How can a nanobody cover a patch of leucine, isoleucine, valine and methionine while also satisfying the charged and polar groups around it? That is the problem posed by this mostly helical site on an HPt domain-containing protein from Spirochaetota.

Target sequence: MEHFDKIALIKRVKNNDSLLSKLIEIAKEDIPEDIKTLEIQFKNAEYSKMKETAHSIKGTGLNMSFDYLAEIALELEKINETEYNSIPELITSLKNEFALLLKEL

Starting nanobody: EVQLVESGGGLVQTGGSLRLSCTASGSSFNVFFMGWYRQVPGTQYELVAGILSGGSTMYEDSVKGRFTISRDNAKNTLYLQMNSLKPEDTGMYYCAGMFRGEPGFSWGQGTQVTVSS

The two are predicted to dock like this:
């Protein structure tokens, strides 16, 4: 598992560098907005909506081969009510993972 | 899982027009990218045109001004309007997409476009 599996993503887009660059730029914009949305939903106790936002982050992560980001998002998506006290730590993990991804993009 | 079905290919004379359609079906349909690739057998796939989330479009240089990509969200359908067709546009055209909530890259089975001189 890698933070960014660039080789897998390049193969997925049939070696089109222009599309690769555009997808990366969209992900750089979308992911921090989704994390911000997820935080607001958590603070408002909108857990069903929070899980939908986590599902979206997971989807972006899987499409872009951001495997660690997708794994953290999955944990938020499937989290049980008995574990809600761990949500702030998982949100921090999402932010930290995205910061690591930016260094590699 | 999202499934893609293309239609609208065929035989057309140089200078003619065709409109390709690609209907997406399956689970939640949240588009990250949809586009058209083409291939002449034995060659690499070439991205012809694409639409990204947010609506921005991209085109291969050789088709700019002649081809128009568009999407009808109500019908879950991607279109490629191909005008002023040339023999070098001949190939198998594939609808392809990346959808949030689905891993990987979905591909259709393709539709043949043949442009006669």
């Amino acid at each position: 598992m890698e933070h960014f599996d660039k080789i897998a993503l390049i193969k997925r887009v049939k070696n089109n560098d222009s599309l690769l660059s555009k997808l990366i730029e969209i992900a750089k914009e979308d992911i921090p907005e989704d994390i911000k949305t997820l935080e607001i939903q958590f603070k408002n106790a909108e857990y069903s909506k929070m899980k939908e936002t986590a599902h979206s982050i997971k989807g972006t992560g899987l499409n872009m081969s951001f495997d660690y980001l997708a794994e953290i998002a999955l944990e938020l998506e499937k989290i049980n009510e008995t574990e809600y006290n761990s949500i702030p730590e998982l949100i921090t993990s999402l932010k930290n993972e995205f910061a690591l991804l930016l260094k590699e993009l | 899982e999202v499934q893609l079905v293309e239609s609208g290919g065929g035989l057309v004379q140089t200078g003619g027009s065709l409109r390709l359609s690609c209907t997406a079906s399956g689970s939640s349909f949240n588009v990250f990218f949809m586009g058209w690739y083409r291939q002449v057998p034995g060659t690499q796939y070439e991205l012809v045109a694409g639409i990204l989330s947010g609506g921005s479009t991209m085109y291969e240089d050789s088709v700019k001004g002649r081809f128009t990509i568009s999407r009808d969200n109500a019908k879950n359908t991607l279109y490629l309007q191909m005008n002023s067709l040339k023999p070098e546009d001949t190939g198998m055209y594939y609808c392809a997409g990346m959808f949030r909530g689905e891993p990987g890259f979905s591909w259709g089975q393709g539709t043949q476009v043949t442009v006669s001189s």

Every structure here is computed, and every binding outcome is inferred from those structures rather than measured. Numbering is sequential along each chain, with no antibody scheme. Each mutant is made from, and compared with, the running best, initially the starting nanobody. All changes are in the binder.

## Mutant 1

What does F32->Y + M98->H + E102->H do?

Prediction: The mutant ranks far lower. Beforehand, F32 in CDR1 lies against target L23, I26 and M64, M98 in CDR3 meets target L23 and N63, and E102 grazes that asparagine. The mutant cannot be placed reliably. Added polarity may suit this greasy patch poorly, but no single change can be blamed.

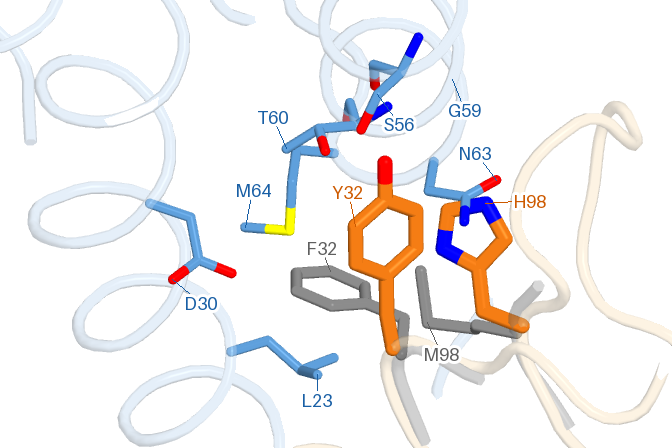
F32->Y and M98->H, overlaid on the earlier pose near target L23, N63 and M64, with old side chains gray, new ones orange and target residues blue. In every panel, a dashed line is a polar contact in that particular model; a bond that most other predictions lack is treated as absent in the text.

## Mutant 2

How does F105->M in CDR3 fare?

Prediction: It ranks higher and becomes the running best. Phenylalanine touches target R12, while methionine reaches both R12 and V13, perhaps because it can bend. Binder Y37 also gains packing against that valine.

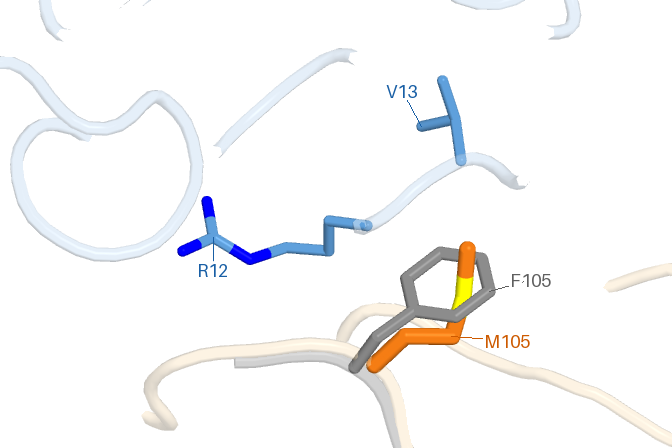
F105->M beside target R12 and V13.

## Mutant 3

What follows from F33->I + R100->N + G101->H?

Prediction: This mutant is far less likely to bind, by the model. In the running best, F33 in CDR1 covers target L19; in CDR3, R100 forms a salt bridge with target D30 and G101 skims target G59 and N63. No dependable pose emerges. Neutral asparagine cannot keep the bridge, one of several possible costs.

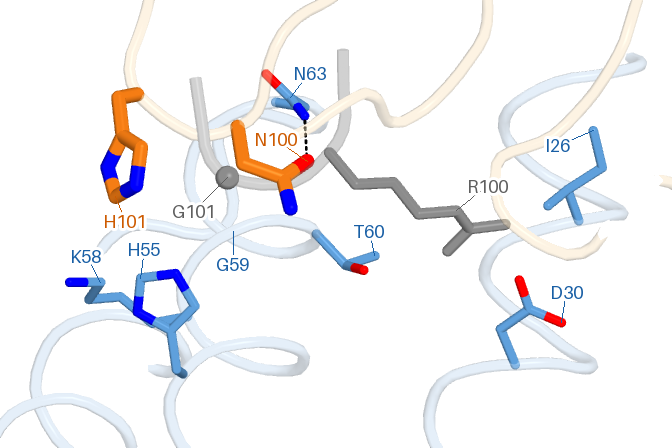
R100->N and G101->H near target D30, G59 and N63.

## Mutant 4

Does F99->W in CDR3 matter?

Prediction: It ranks about the same and is not kept. Phenylalanine only brushes target N63; tryptophan hydrogen-bonds to it through the backbone, which needs no particular ring. Binder M105 meanwhile loses target R12.

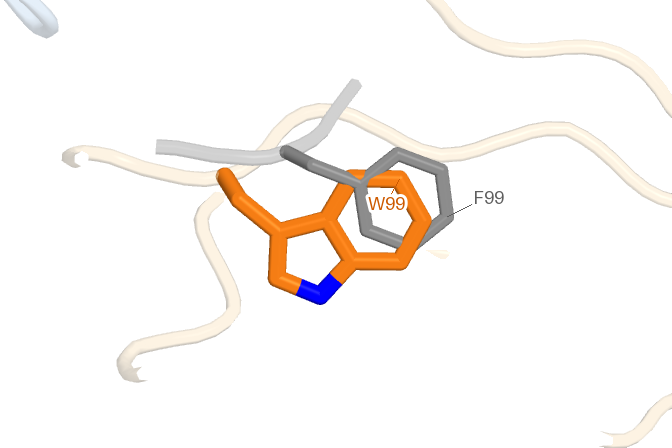
F99->W, with no target residue close enough to draw.

## Mutant 5

What is the effect of F33->V?

Prediction: The change is predicted to be very harmful. Valine touches target L23 instead of L19, and binder M105 loses target V13. A short, branched side chain probably cannot fill the ring's place.

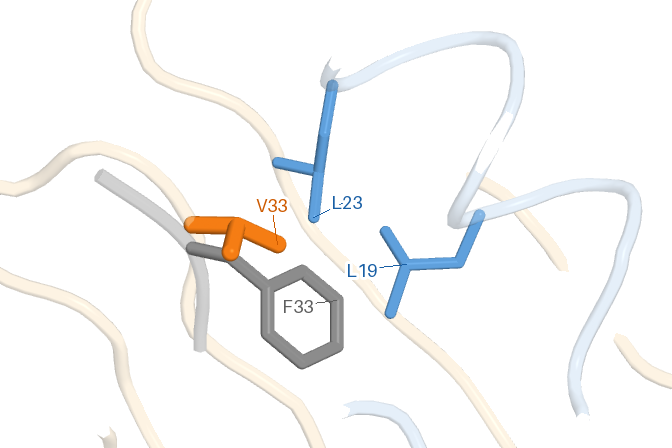
F33->V with target L19 and L23.

## Mutant 6

Where does M58->W in CDR2 rank?

Prediction: It ranks far lower. Methionine lies along target S18, L19 and K22, whereas the tryptophan mutant has no trustworthy placement. The rigid double ring may be too bulky here.

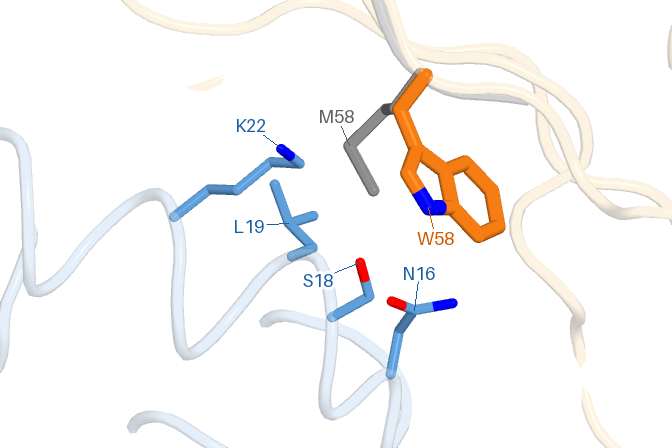
M58->W, overlaid on the earlier pose near target N16, S18, L19 and K22.

## Mutant 7

What happens with F32->M?

Prediction: The mutant is far more likely to bind, by the model, and becomes the running best. Methionine gives up the ring's contacts with target L23 and I26, keeps N63 and M64, and adds T60. Binder M98 also gains target R12. A flexible, nonpolar chain may let the surfaces settle together better.

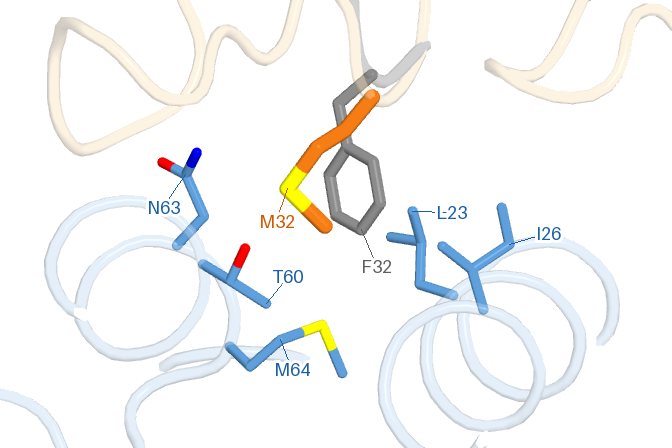
F32->M among target L23, I26, T60, N63 and M64.

## Mutant 8

How does L52->F + P103->G + G104->D compare?

Prediction: It ranks lower. In CDR2, F52 adds target L19 and L23 to leucine's contacts with K22 and I26. In CDR3, G103 trades packing on target L62 for a backbone hydrogen bond to target R12, and D104 trades a backbone bond to target N63 for a salt bridge with that arginine. Binder M32 shifts from target T60 to L23, and binder M58 loses target K22. The rearrangement may cost more than the new contacts repay.

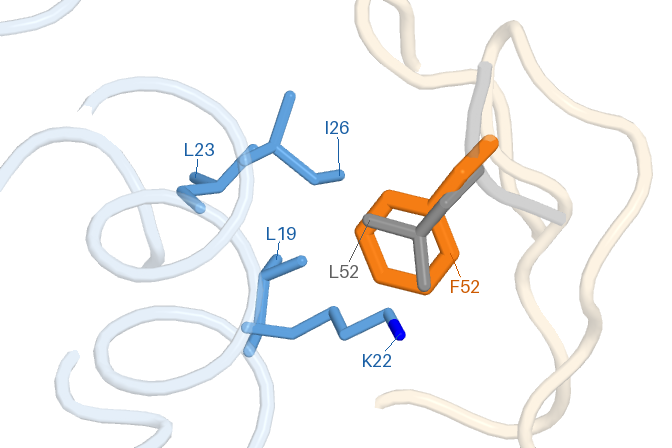
L52->F beside target L19, K22, L23 and I26.

## Mutant 9

What does P103->G do alone?

Prediction: It is predicted to be harmful. Proline rests on target L62, which glycine hardly reaches, and binder R100 loses a hydrogen bond to target T60. The loop probably loses stiffness as well as packing.

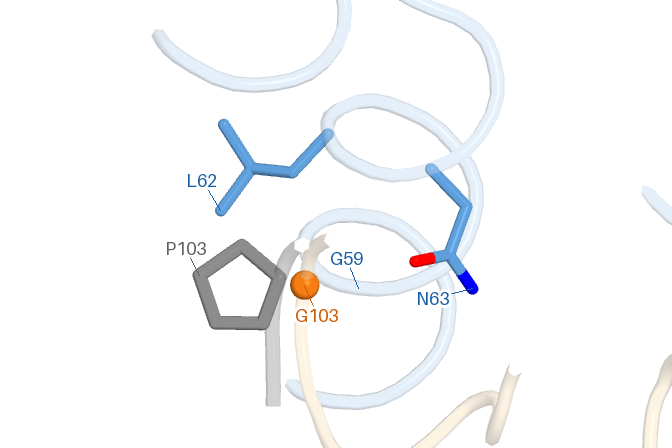
P103->G near target G59, L62 and N63.

## Mutant 10

What comes of F33->Y + E102->R + M105->Y?

Prediction: The mutant ranks far lower. Previously, binder F33 meets target L19, E102 grazes target N63, and M105 covers target R12 and V13. The tyrosines may crowd these spots, but the new pose is too uncertain to tell.

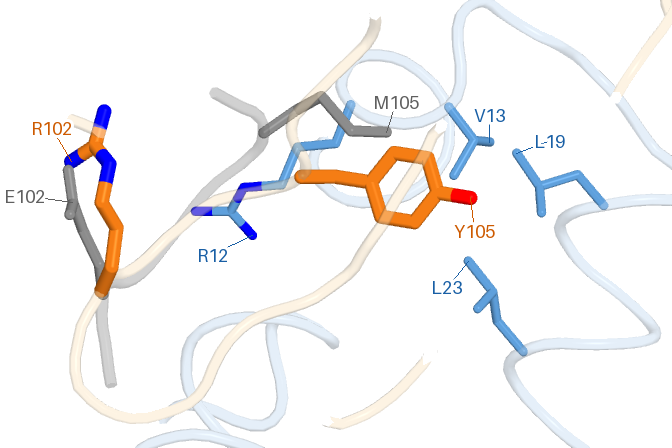
M105->Y and E102->R, with target R12, V13, L19 and L23.

## Mutant 11

How does the design respond to M58->I?

Prediction: It is less likely to bind, by the model. Isoleucine keeps target S18, L19 and K22, so its own contacts do not explain the drop. Branching may shift the fit, since binder L52 gains target L23 while M32 loses target T60.

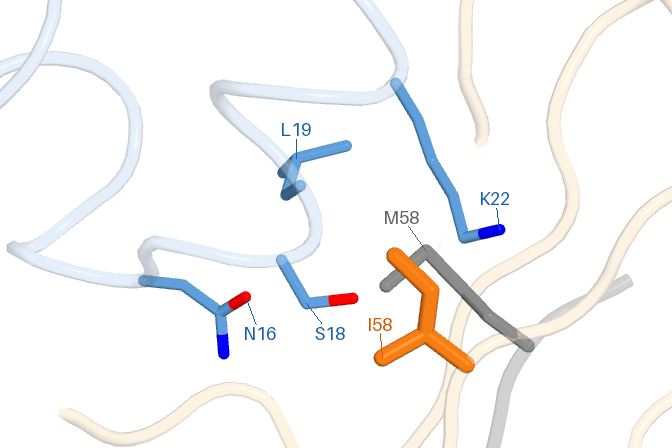
M58->I beside target S18, L19 and K22.

## Mutant 12

Where does G101->S + P103->G + G104->D land?

Prediction: It ranks higher, and all three changes carry forward. Binder S101, like glycine, only skims target H55, and G103 largely lets go of target L62. D104 keeps the backbone bond to target N63 and adds a salt bridge with target R12, while binder E102 gains a backbone bond to target N63. The charge pairing plausibly offsets the lost proline, though its contribution is not isolated.

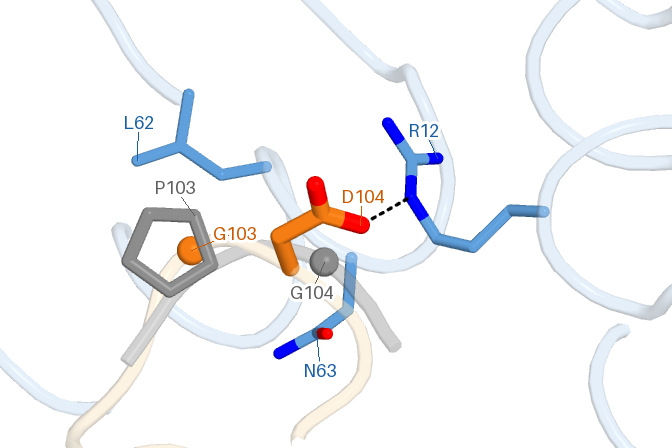
G104->D and P103->G near target R12, L62 and N63.

## Mutant 13

What about F33->L?

Prediction: The change is predicted to be harmful. Leucine still touches target L19, but binder M32 loses target N63 and framework L47 loses target N16. The flat ring may help seat the surrounding interface.

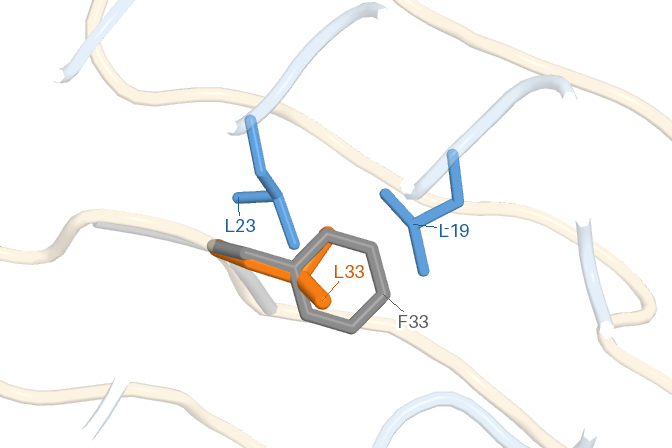
F33->L with target L19 and L23.

## Mutant 14

How does M58->W fare in the current running best?

Prediction: Again it ranks far lower. Tryptophan touches target N16 in place of S18, L19 and K22. Target V13 loses both its hydrogen bond with binder Y37 and its packing with binder M105, suggesting that the bulk displaces the nanobody.

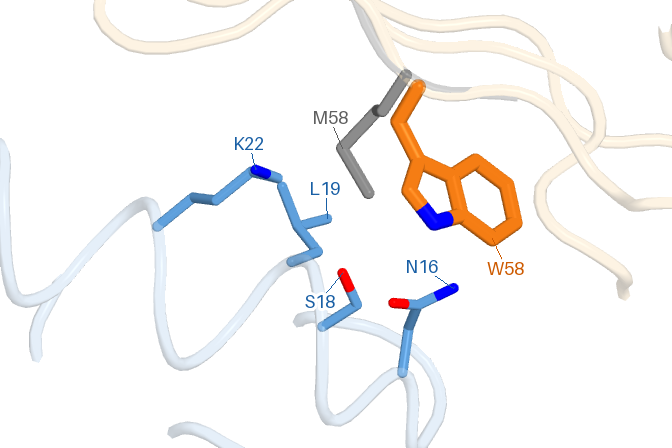
M58->W among target N16, S18, L19 and K22.

## Mutant 15

What results from M105->L?

Prediction: The mutant ranks lower. Leucine retains target R12 but misses V13, as phenylalanine does. Methionine's unbranched chain seems better able to reach both.

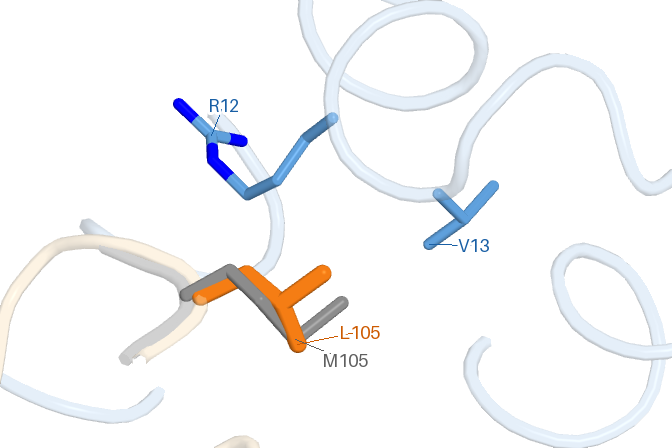
M105->L beside target R12 and V13.

## Mutant 16

Does M98->Q make a difference?

Prediction: The mutant is far less likely to bind, by the model. Glutamine keeps target R12 and N63, even hydrogen-bonding to the latter's backbone, but loses L23. Binder M32 and Y45 also lose target T60 and K14, respectively. An amide appears to be a poor substitute for nonpolar packing here.

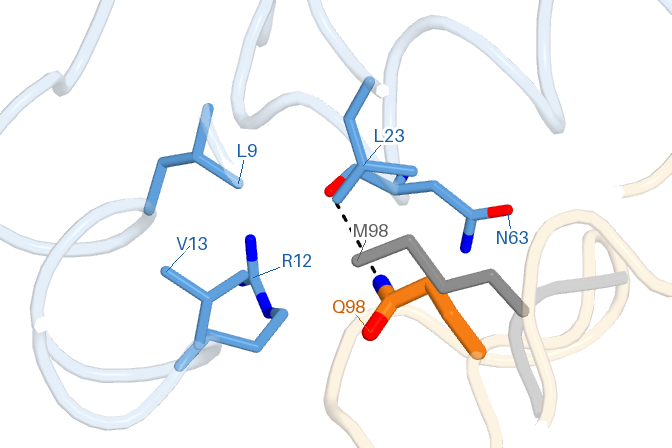
M98->Q among target R12, L23 and N63.

## Mutant 17

What does S53->F in CDR2 do?

Prediction: It is predicted to be harmful. Serine and phenylalanine both make only glancing contact with target I26, leaving the result unexplained.

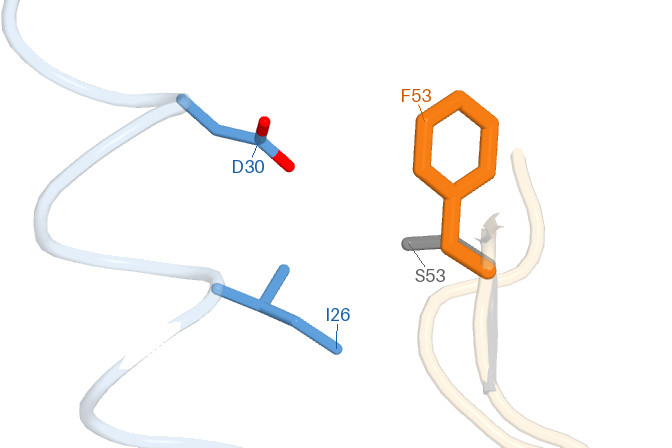
S53->F near target I26 and D30.

## Mutant 18

How does S53->V + M58->R + R100->K rank?

Prediction: It ranks lower. Binder V53 now rests on target I26, and K100 forms salt bridges with target D30 and D34, where arginine bridges only the first. Binder R58 hydrogen-bonds to target S18, but loses target L19 and puts positive charge beside target K22. Those costs may outweigh the gains, although the changes are not tested separately.

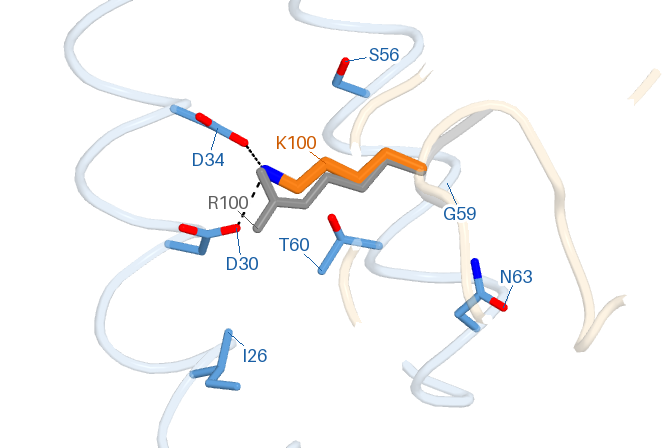
R100->K near target D30, D34 and S56.

## Mutant 19

What is the effect of D104->P?

Prediction: The mutant is less likely to bind, by the model. Proline touches target R12 but forfeits the salt bridge and the backbone bond to target N63, consistent with its lack of both charge and a backbone NH. Binder M105 also loses target V13.

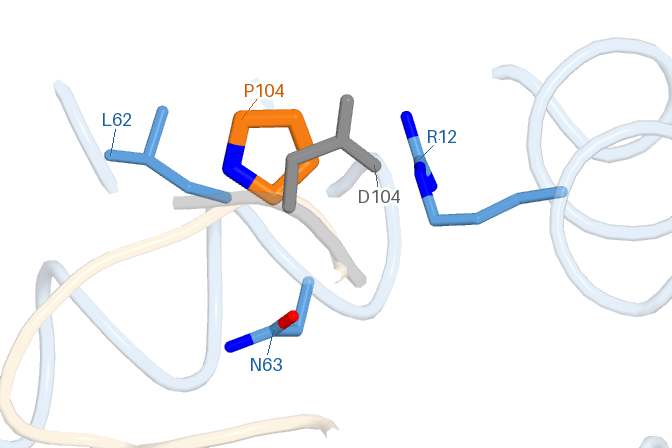
D104->P beside target R12, L62 and N63.

## The overall best

Mutant 12 is the overall best. It carries F32->M + G101->S + P103->G + G104->D + F105->M and ranks far higher than the start, with a confidently predicted interface.

Final sequence: EVQLVESGGGLVQTGGSLRLSCTASGSSFNVMFMGWYRQVPGTQYELVAGILSGGSTMYEDSVKGRFTISRDNAKNTLYLQMNSLKPEDTGMYYCAGMFRSEGDMSWGQGTQVTVSS

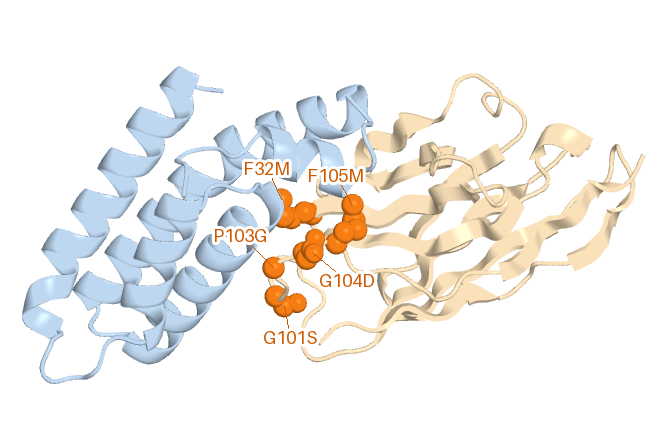
The final complex, with the target pale blue, the binder pale orange and side chains that differ from the start as orange spheres.

## What this target wants

The predictions favor flexible, nonpolar side chains at four binder positions: M32 against target T60, N63 and M64; M58 along target S18, L19 and K22; M98 reaching target L23; and M105 spanning target R12 and V13. At binder position 33 they favor phenylalanine over target L19. Binder L52 covers target K22 and I26, while framework Y37, Y45, L47 and W107, never varied, line the stretch from target V13 to L19.

Around this core, the favored design pairs binder R100 with target D30 and binder D104 with target R12, and its CDR3 backbone hydrogen-bonds to target N63.

The predictions argue against smaller aliphatic residues at binder position 33, bulk or branching at 58, polarity at 98, phenylalanine at 53, proline at 104, leucine at 105, and glycine at 103 as a lone change. Extra contacts do not by themselves raise the ranking, so judge each change by what it disturbs as well as what it adds.